# Shaping a nanobody against a streptococcal acetyltransferase

The target is an acetyltransferase from Streptococcus, possibly just one domain of it: MTELEKMLAGHLYDASDPVLRQEREVARKQMANFNRELEPKKRSSILKEWLGQTGQDIYMEPHFVCDYGSNIYLGENFYANFNTTMLDVCEIHIGKNAMIGPNCQFLYL

The starting binder is a nanobody: QVQLVETGGGLVQAGGSLRLSCAASGNIFHVYESGWYRQAPGKQRELVAAITKHGFADYADSVQGRFTISRDNAKNAVYLQMNSLTPEDTAVYFCNALFRDVDRGGSIDDYWGQGTQVTVSS

A model of the two together, with the target as the first chain:
Amino acid sequence: MTELEKMLAGHLYDASDPVLRQEREVARKQMANFNRELEPKKRSSILKEWLGQTGQDIYMEPHFVCDYGSNIYLGENFYANFNTTMLDVCEIHIGKNAMIGPNCQFLYL
Amino acid sequence: QVQLVETGGGLVQAGGSLRLSCAASGNIFHVYESGWYRQAPGKQRELVAAITKHGFADYADSVQGRFTISRDNAKNAVYLQMNSLTPEDTAVYFCNALFRDVDRGGSIDDYWGQGTQVTVSS
Repeated sequence: MTELEKMLAGHLYDASDPVLRQEREVARKQMANFNRELEPKKRSSILKEWLGQTGQDIYMEPHFVCDYGSNIYLGENFYANFNTTMLDVCEIHIGKNAMIGPNCQFLYL
Repeated sequence: QVQLVETGGGLVQAGGSLRLSCAASGNIFHVYESGWYRQAPGKQRELVAAITKHGFADYADSVQGRFTISRDNAKNAVYLQMNSLTPEDTAVYFCNALFRDVDRGGSIDDYWGQGTQVTVSS
């Protein structure tokens, strides 16, 4: 099993694995792009291209933080206010019509 | 239903090269990782190479520098270029993918092809 496979399966894994570090570096670049983008439709497009899956009509305010992004699955009509944290070392699935207030944290330890 | 199909196996002389291809059929959403495993007779299946959706690759020590894994996201395909082959590389090579099958209720699991034989003669 690769370390990525172990992580997604919820097993003990090496977070300093080079491939996992490189995957987190992709996420850091996408977080930077998202959090500096002033146009709401462009922010939504970044999420659609980056996250594991999203609905068509989704919206999120900056400042968004996560580990990977690729492990996040958002349903249709998702809305999140400022400062959302999603530590997606395992998959995070959020259903349809979710409305997330400011400073909400989804933490998997 | 998702199927992984390997092609490109065969017989080759030592020092030669082969290129394996793996194509997926069906509706595939969000492939986390793809790879190649091999199994010689009487041995356990072993990882040869794996590649993430962003192109980050990992290799078994025994193939490092000789084999190259790559992917083509537009064709939904994964390739293994095998150079400087030796008889010890003789095995059945299996394509593997880690993905979520949305059509089957969204389970994440490893999916396997049927394998392709690679035989390296002296």

Residues are numbered sequentially along each chain, not by an antibody scheme. All structures and binding outcomes here are computed, and none is measured.

The target site mixes acidic and greasy side chains. Helices present E5 and L8 in one patch, and V19, Q22, E23 and V26 in another. Strand residues Y73 and H93 join loop residue E91 in a third. The nanobody meets them with its binding loops, CDR1, CDR2 and CDR3.

## Design 1

H30Y replaces a CDR1 histidine resting against target G52 and Y73. F56L replaces a CDR2 ring covering target V19, Q22, E23 and V26. Predicted binding is far down on the starting design. No reliable pose emerges, so neither replacement can be singled out.

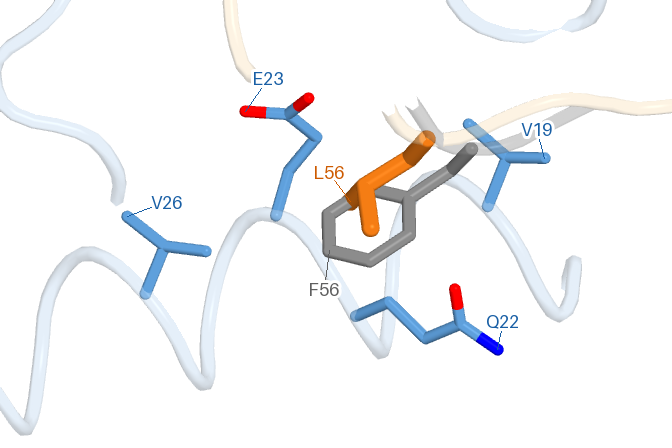
F56L beside target V19, Q22, E23 and V26, with the old side chain gray, the new one orange and target residues blue. Dashes in these pictures mark polar contacts in a single prediction; the discussion ignores those that don't recur across predictions.

## Design 2

E33K reverses a charge that hydrogen-bonds to target T2, A57P alters a residue grazing target V19, and R100P removes CDR3's salt bridge to target E91. Together they greatly reduce predicted binding, leaving no trustworthy pose. The prolines may distort their loops.

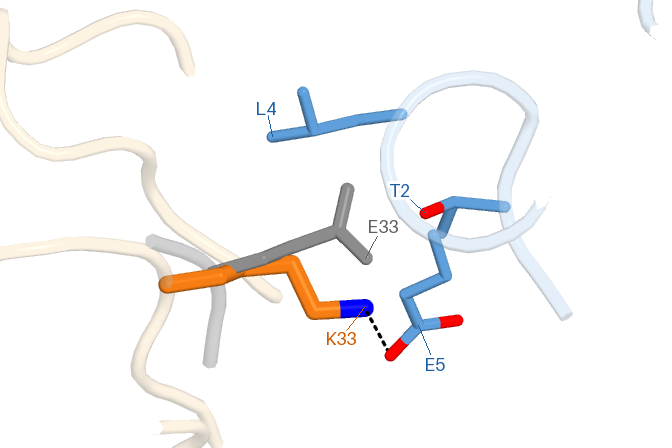
E33K near target T2, L4 and E5.

## Design 3

Y32F removes the hydroxyl from a CDR1 tyrosine hydrogen-bonded to target Y73 and E91. F56W enlarges the helix-covering ring, and D110Y replaces a CDR3 acid near target E5. This variant is expected to bind far more weakly than the start. Its placement is uncertain, though the missing hydroxyl is one suspect.

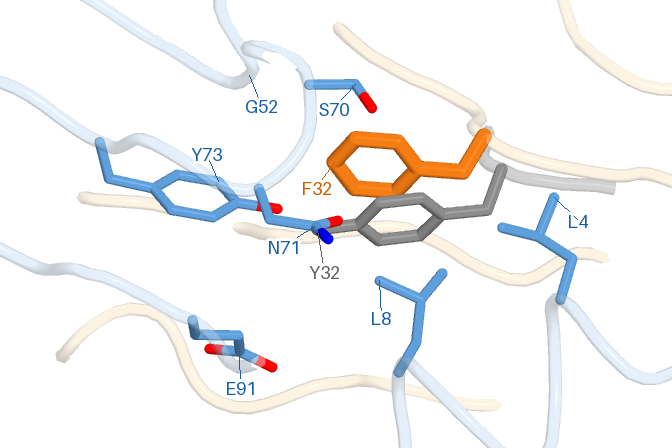
Y32F among target L8, Y73 and E91.

## Design 4

T52K replaces a CDR2 threonine hydrogen-bonded to target E23, while F56L shrinks the nearby ring. The pair sharply weakens modelled binding and gives no dependable pose. Lysine complements the acid's charge but may be too long here.

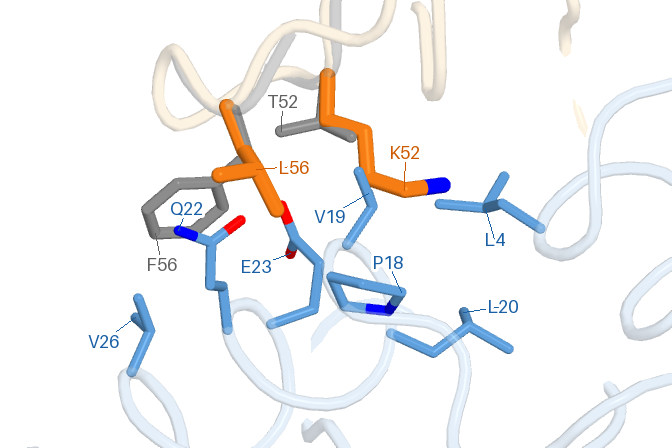
F56L and T52K on the earlier pose, by target V19, E23 and V26.

## Design 5

Y32W and E33P change the binder's hydrogen-bond partners for target Y73, E91 and T2, and L98V shortens a CDR3 residue lying against target E5. Computed binding is far below the start, with no settled pose. Bulk and proline side by side could disrupt CDR1.

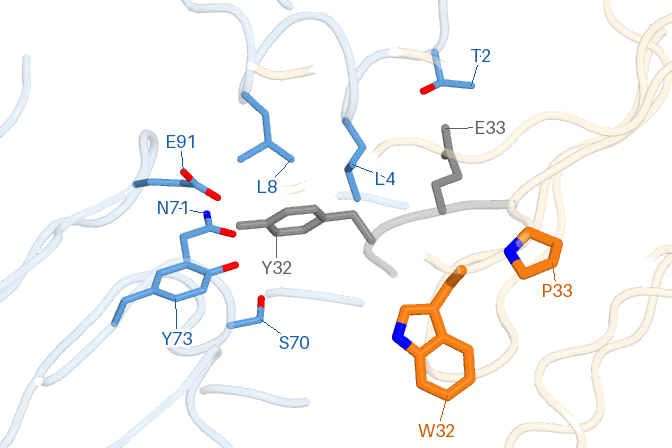
Y32W and E33P on the earlier pose, by target T2, Y73 and E91.

## Design 6

L98P and R100S replace CDR3 contacts with target E5 and with target Y73, E91 and H93, respectively. Their predicted effect is a large loss of binding. Without a credible pose, a kinked loop and a missing salt bridge remain guesses.

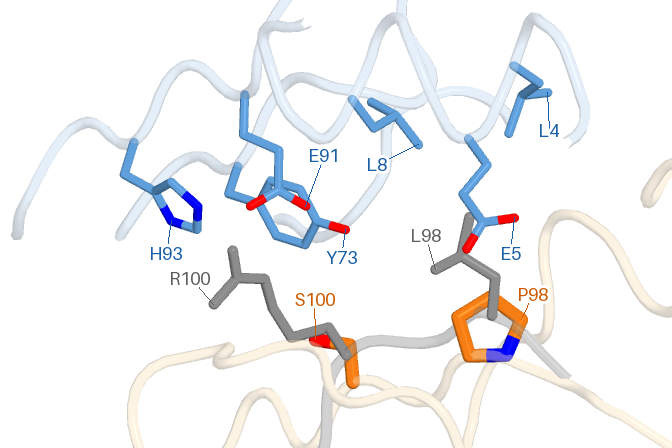
R100S and L98P on the earlier pose, by target E5, E91 and H93.

## Design 7

H30D and Y32K change two residues touching target Y73. I108V trims a CDR3 contact with target L8 and E91, and D110N neutralizes the acid near target E5. The variant is expected to bind more strongly, and becomes the best design so far.

Binder K32 forms a salt bridge with target E91 and hydrogen-bonds to N71, Y73 and the S70 backbone. Binder D30 and N110 hydrogen-bond to target Y73 and E5, respectively, while binder V108 still meets target E91. Better charge matching probably helps, although the replacements share the credit.

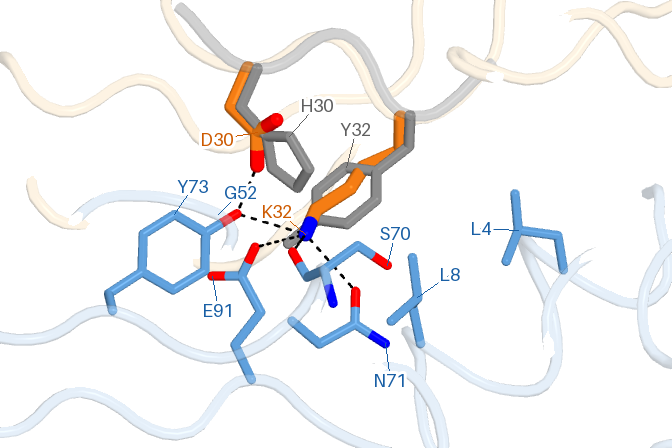
Y32K and H30D among target S70, N71, Y73 and E91.

## Design 8

D30N neutralizes a residue bonded to target Y73 and close to E91. S107G and D109Q alter CDR3 positions without lasting contacts. They leave predicted binding essentially unchanged and are not kept. Binder N30 retains the bond to target Y73 and adds one to the S70 backbone, without evident benefit.

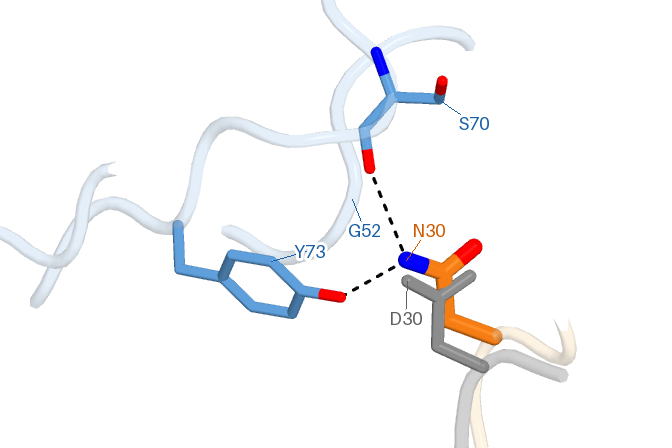
D30N beside target G52, S70 and Y73.

## Design 9

F99A removes a CDR3 ring with no stable target contact, and R100H replaces the arginine that pairs with target E91 and touches H93. Predicted binding is up, and both are kept. Binder H100 lies against target Y73 and hydrogen-bonds to it and E91. The compact ring may fit better, or A99 may help indirectly.

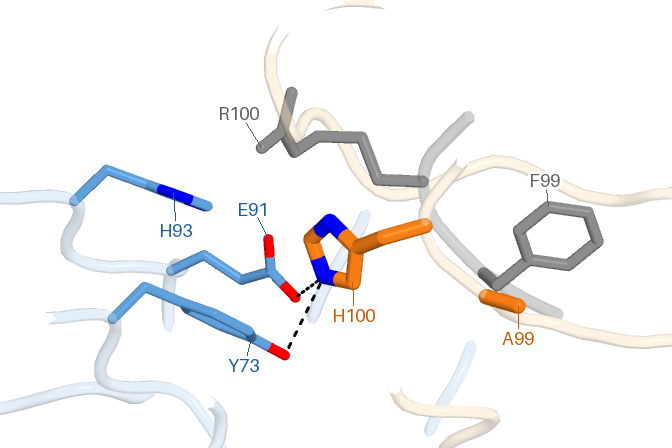
R100H and F99A with target Y73, E91 and H93.

## Design 10

K32D reverses the charge facing target E91, and T52K lengthens the partner of target E23. A57V sits by target V19, while G106A alters a CDR3 residue whose backbone bonds to target H93. The combination severely reduces modelled binding, with no reliable pose. Repulsion at binder position 32 and crowding at 52 are both plausible.

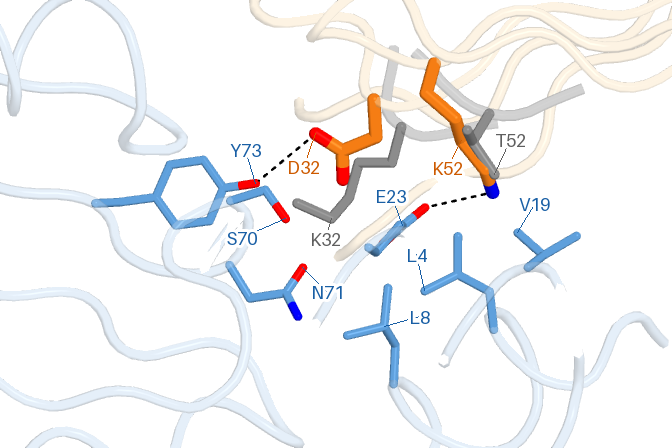
K32D and T52K with target L8, E23 and Y73.

## Design 11

H54D replaces a CDR2 histidine that bonds to target E23 and touches V26. A57N, G106F and N110Y sit by target V19, H93 and E5, respectively. Much weaker binding is predicted, and the pose is unresolved. An acid facing target E23 may be part of the trouble.

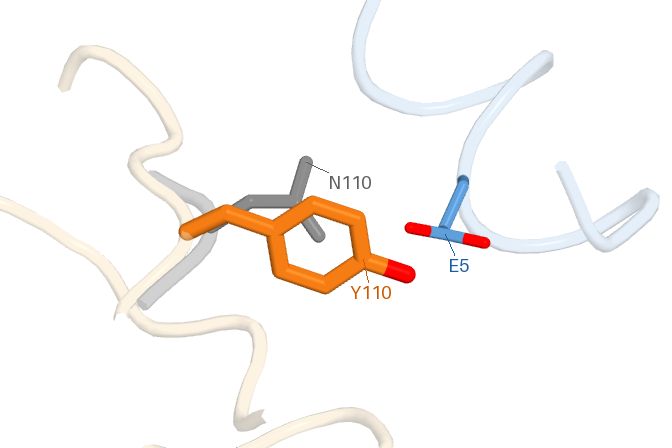
N110Y on the earlier pose, beside target E5.

## Design 12

E33K changes a contact with target T2 and L4, near E5. T52H and F56S change two contacts with the target's E23 helix. The trio drastically weakens predicted binding and yields no convincing pose. Any attraction to target E5 may be outweighed by lost helix packing.

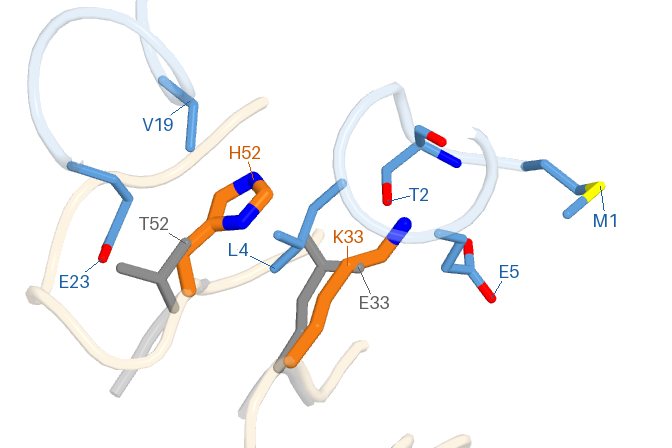
E33K and T52H on the earlier pose, by target T2, E5 and E23.

## Design 13

F29N removes a CDR1 ring from target Q53 and Y73, F56L shrinks the helix cover, and L98Y enlarges the contact with target E5. Computed binding is down on the best design so far. Binder Y98 also reaches target L4 and L8, but binder N29 only brushes target Q53, and binder L56 loses target V19 and V26. The lost aromatic packing probably outweighs the gain.

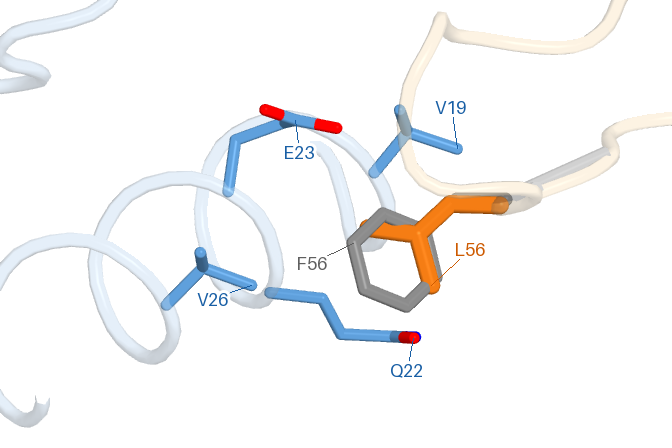
F56L against target V19, Q22, E23 and V26.

## Design 14

L98D and N110I replace neighbors of target E5, and G106F replaces the glycine bonded to target H93. Their effect is to reduce predicted binding. The backbone bond survives and binder I110 merely skims target E5, so the likeliest cause is binder D98 pressing against that same acid.

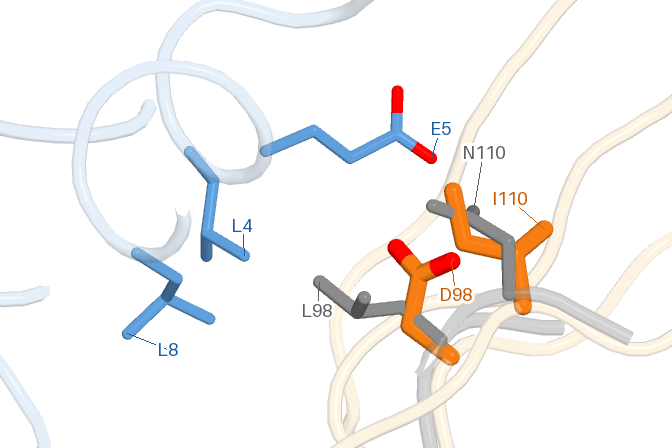
L98D and N110I near target L4, E5 and L8.

## Design 15

F29L changes the ring on target Q53 and Y73, K32L the partner of target E91, and T52S the partner of target E23. N96K alters a CDR3 position without steady contacts. This variant is expected to bind far more weakly.

Binder S52 keeps its hydrogen bond, and binder K96 gains a salt bridge to target E5. However, binder L29 loses target Y73, and binder L32 retains only target L8. Losing the lysine's polar network probably costs most.

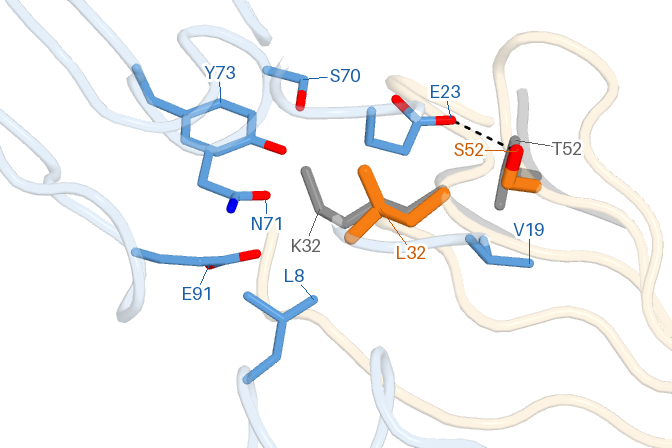
K32L and T52S with target L8, E23, Y73 and E91.

## Design 16

D58T removes a CDR2 acid near target D17, while S107G and D109R change positions with no persistent contact. They improve predicted binding, and all are kept. Binder T58 grazes target V19, binder G107 grazes target E91 and H93, and binder R109 finds no steady partner. These contacts explain little, but a less negative binder may suit this acidic surface.

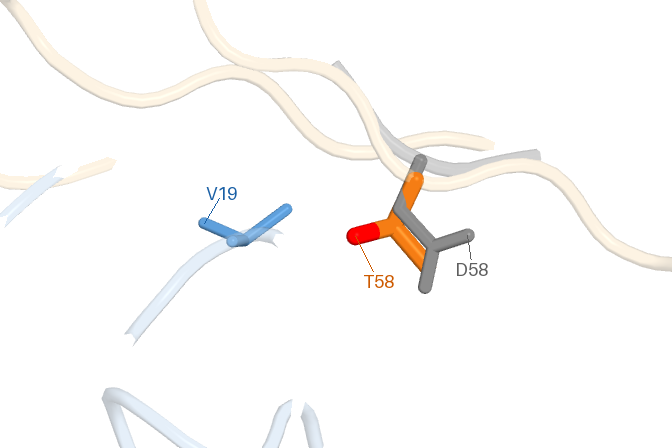
D58T beside target V19.

## Design 17

T52F and N110D replace hydrogen-bond partners of target E23 and E5, respectively. Modelled binding is far down, with no dependable pose. The ring may crowd the helix, while aspartate likely restores repulsion from target E5.

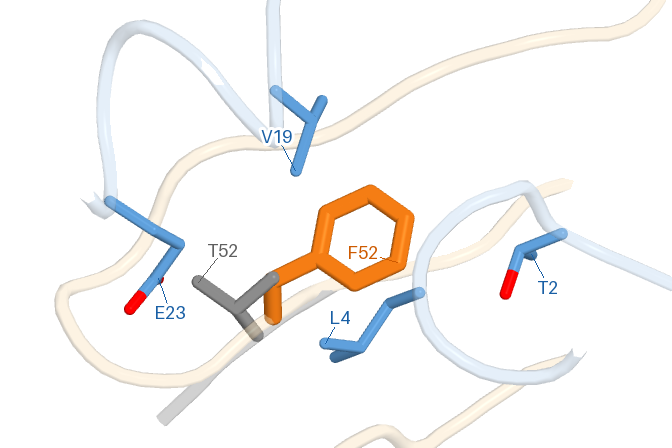
T52F on the earlier pose, near target V19 and E23.

## Design 18

D30S shortens a residue on target G52 and Y73. V108I enlarges one that touches target L8 and bonds to E91 through its backbone. The pair reduces predicted binding. Binder S30 keeps its bond to target Y73 but loses its packing, and binder I108 makes only faint contact. Both seem to fit less snugly.

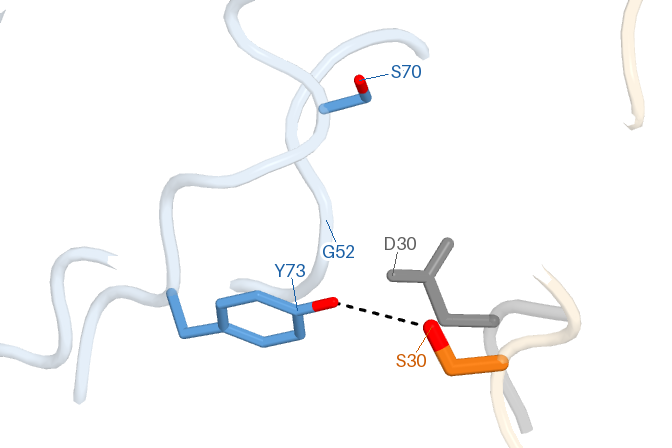
D30S beside target G52, S70 and Y73.

## Design 19

T58L enlarges the residue grazing target V19, and N110K replaces the amide bonded to target E5. Expected binding is on par with the best design so far, so neither is kept. Binder K110 forms a salt bridge with target E5, and binder L58 takes over target V19 from binder F56. These may be roughly even trades.

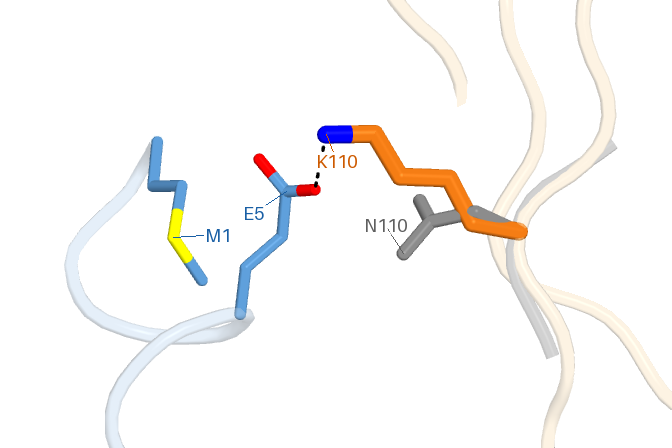
N110K near target M1 and E5.

## What this target wants

Design 16 is the overall best, with far stronger predicted binding than the start. It carries H30D, Y32K, D58T, F99A, R100H, S107G, I108V, D109R and D110N.

Its sequence is: QVQLVETGGGLVQAGGSLRLSCAASGNIFDVKESGWYRQAPGKQRELVAAITKHGFATYADSVQGRFTISRDNAKNAVYLQMNSLTPEDTAVYFCNALAHDVDRGGGVRNYWGQGTQVTVSS

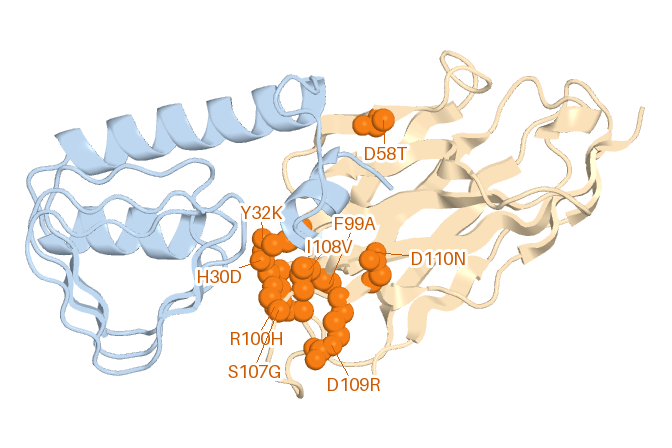
The final complex, with the target pale blue, the binder pale orange and side chains that differ from the start as orange spheres.

Because replacements always come in groups, preferences at single positions are inferences. Around target Y73 and E91, the predictions favor a polar network from binder K32, D30 and H100, flanked by packing from F29 and V108. On the target's E23 helix, they favor a small hydroxyl side chain at binder position 52, histidine at 54 and phenylalanine at 56. Near target T2 and E5, they favor keeping binder E33 and L98, with asparagine or perhaps lysine at 110.

On the binder, they disfavor bulk at 52, prolines in the contact loops, and acids at 32, 54, 98 or 110. Less negative charge appears useful, provided the side chains still fit.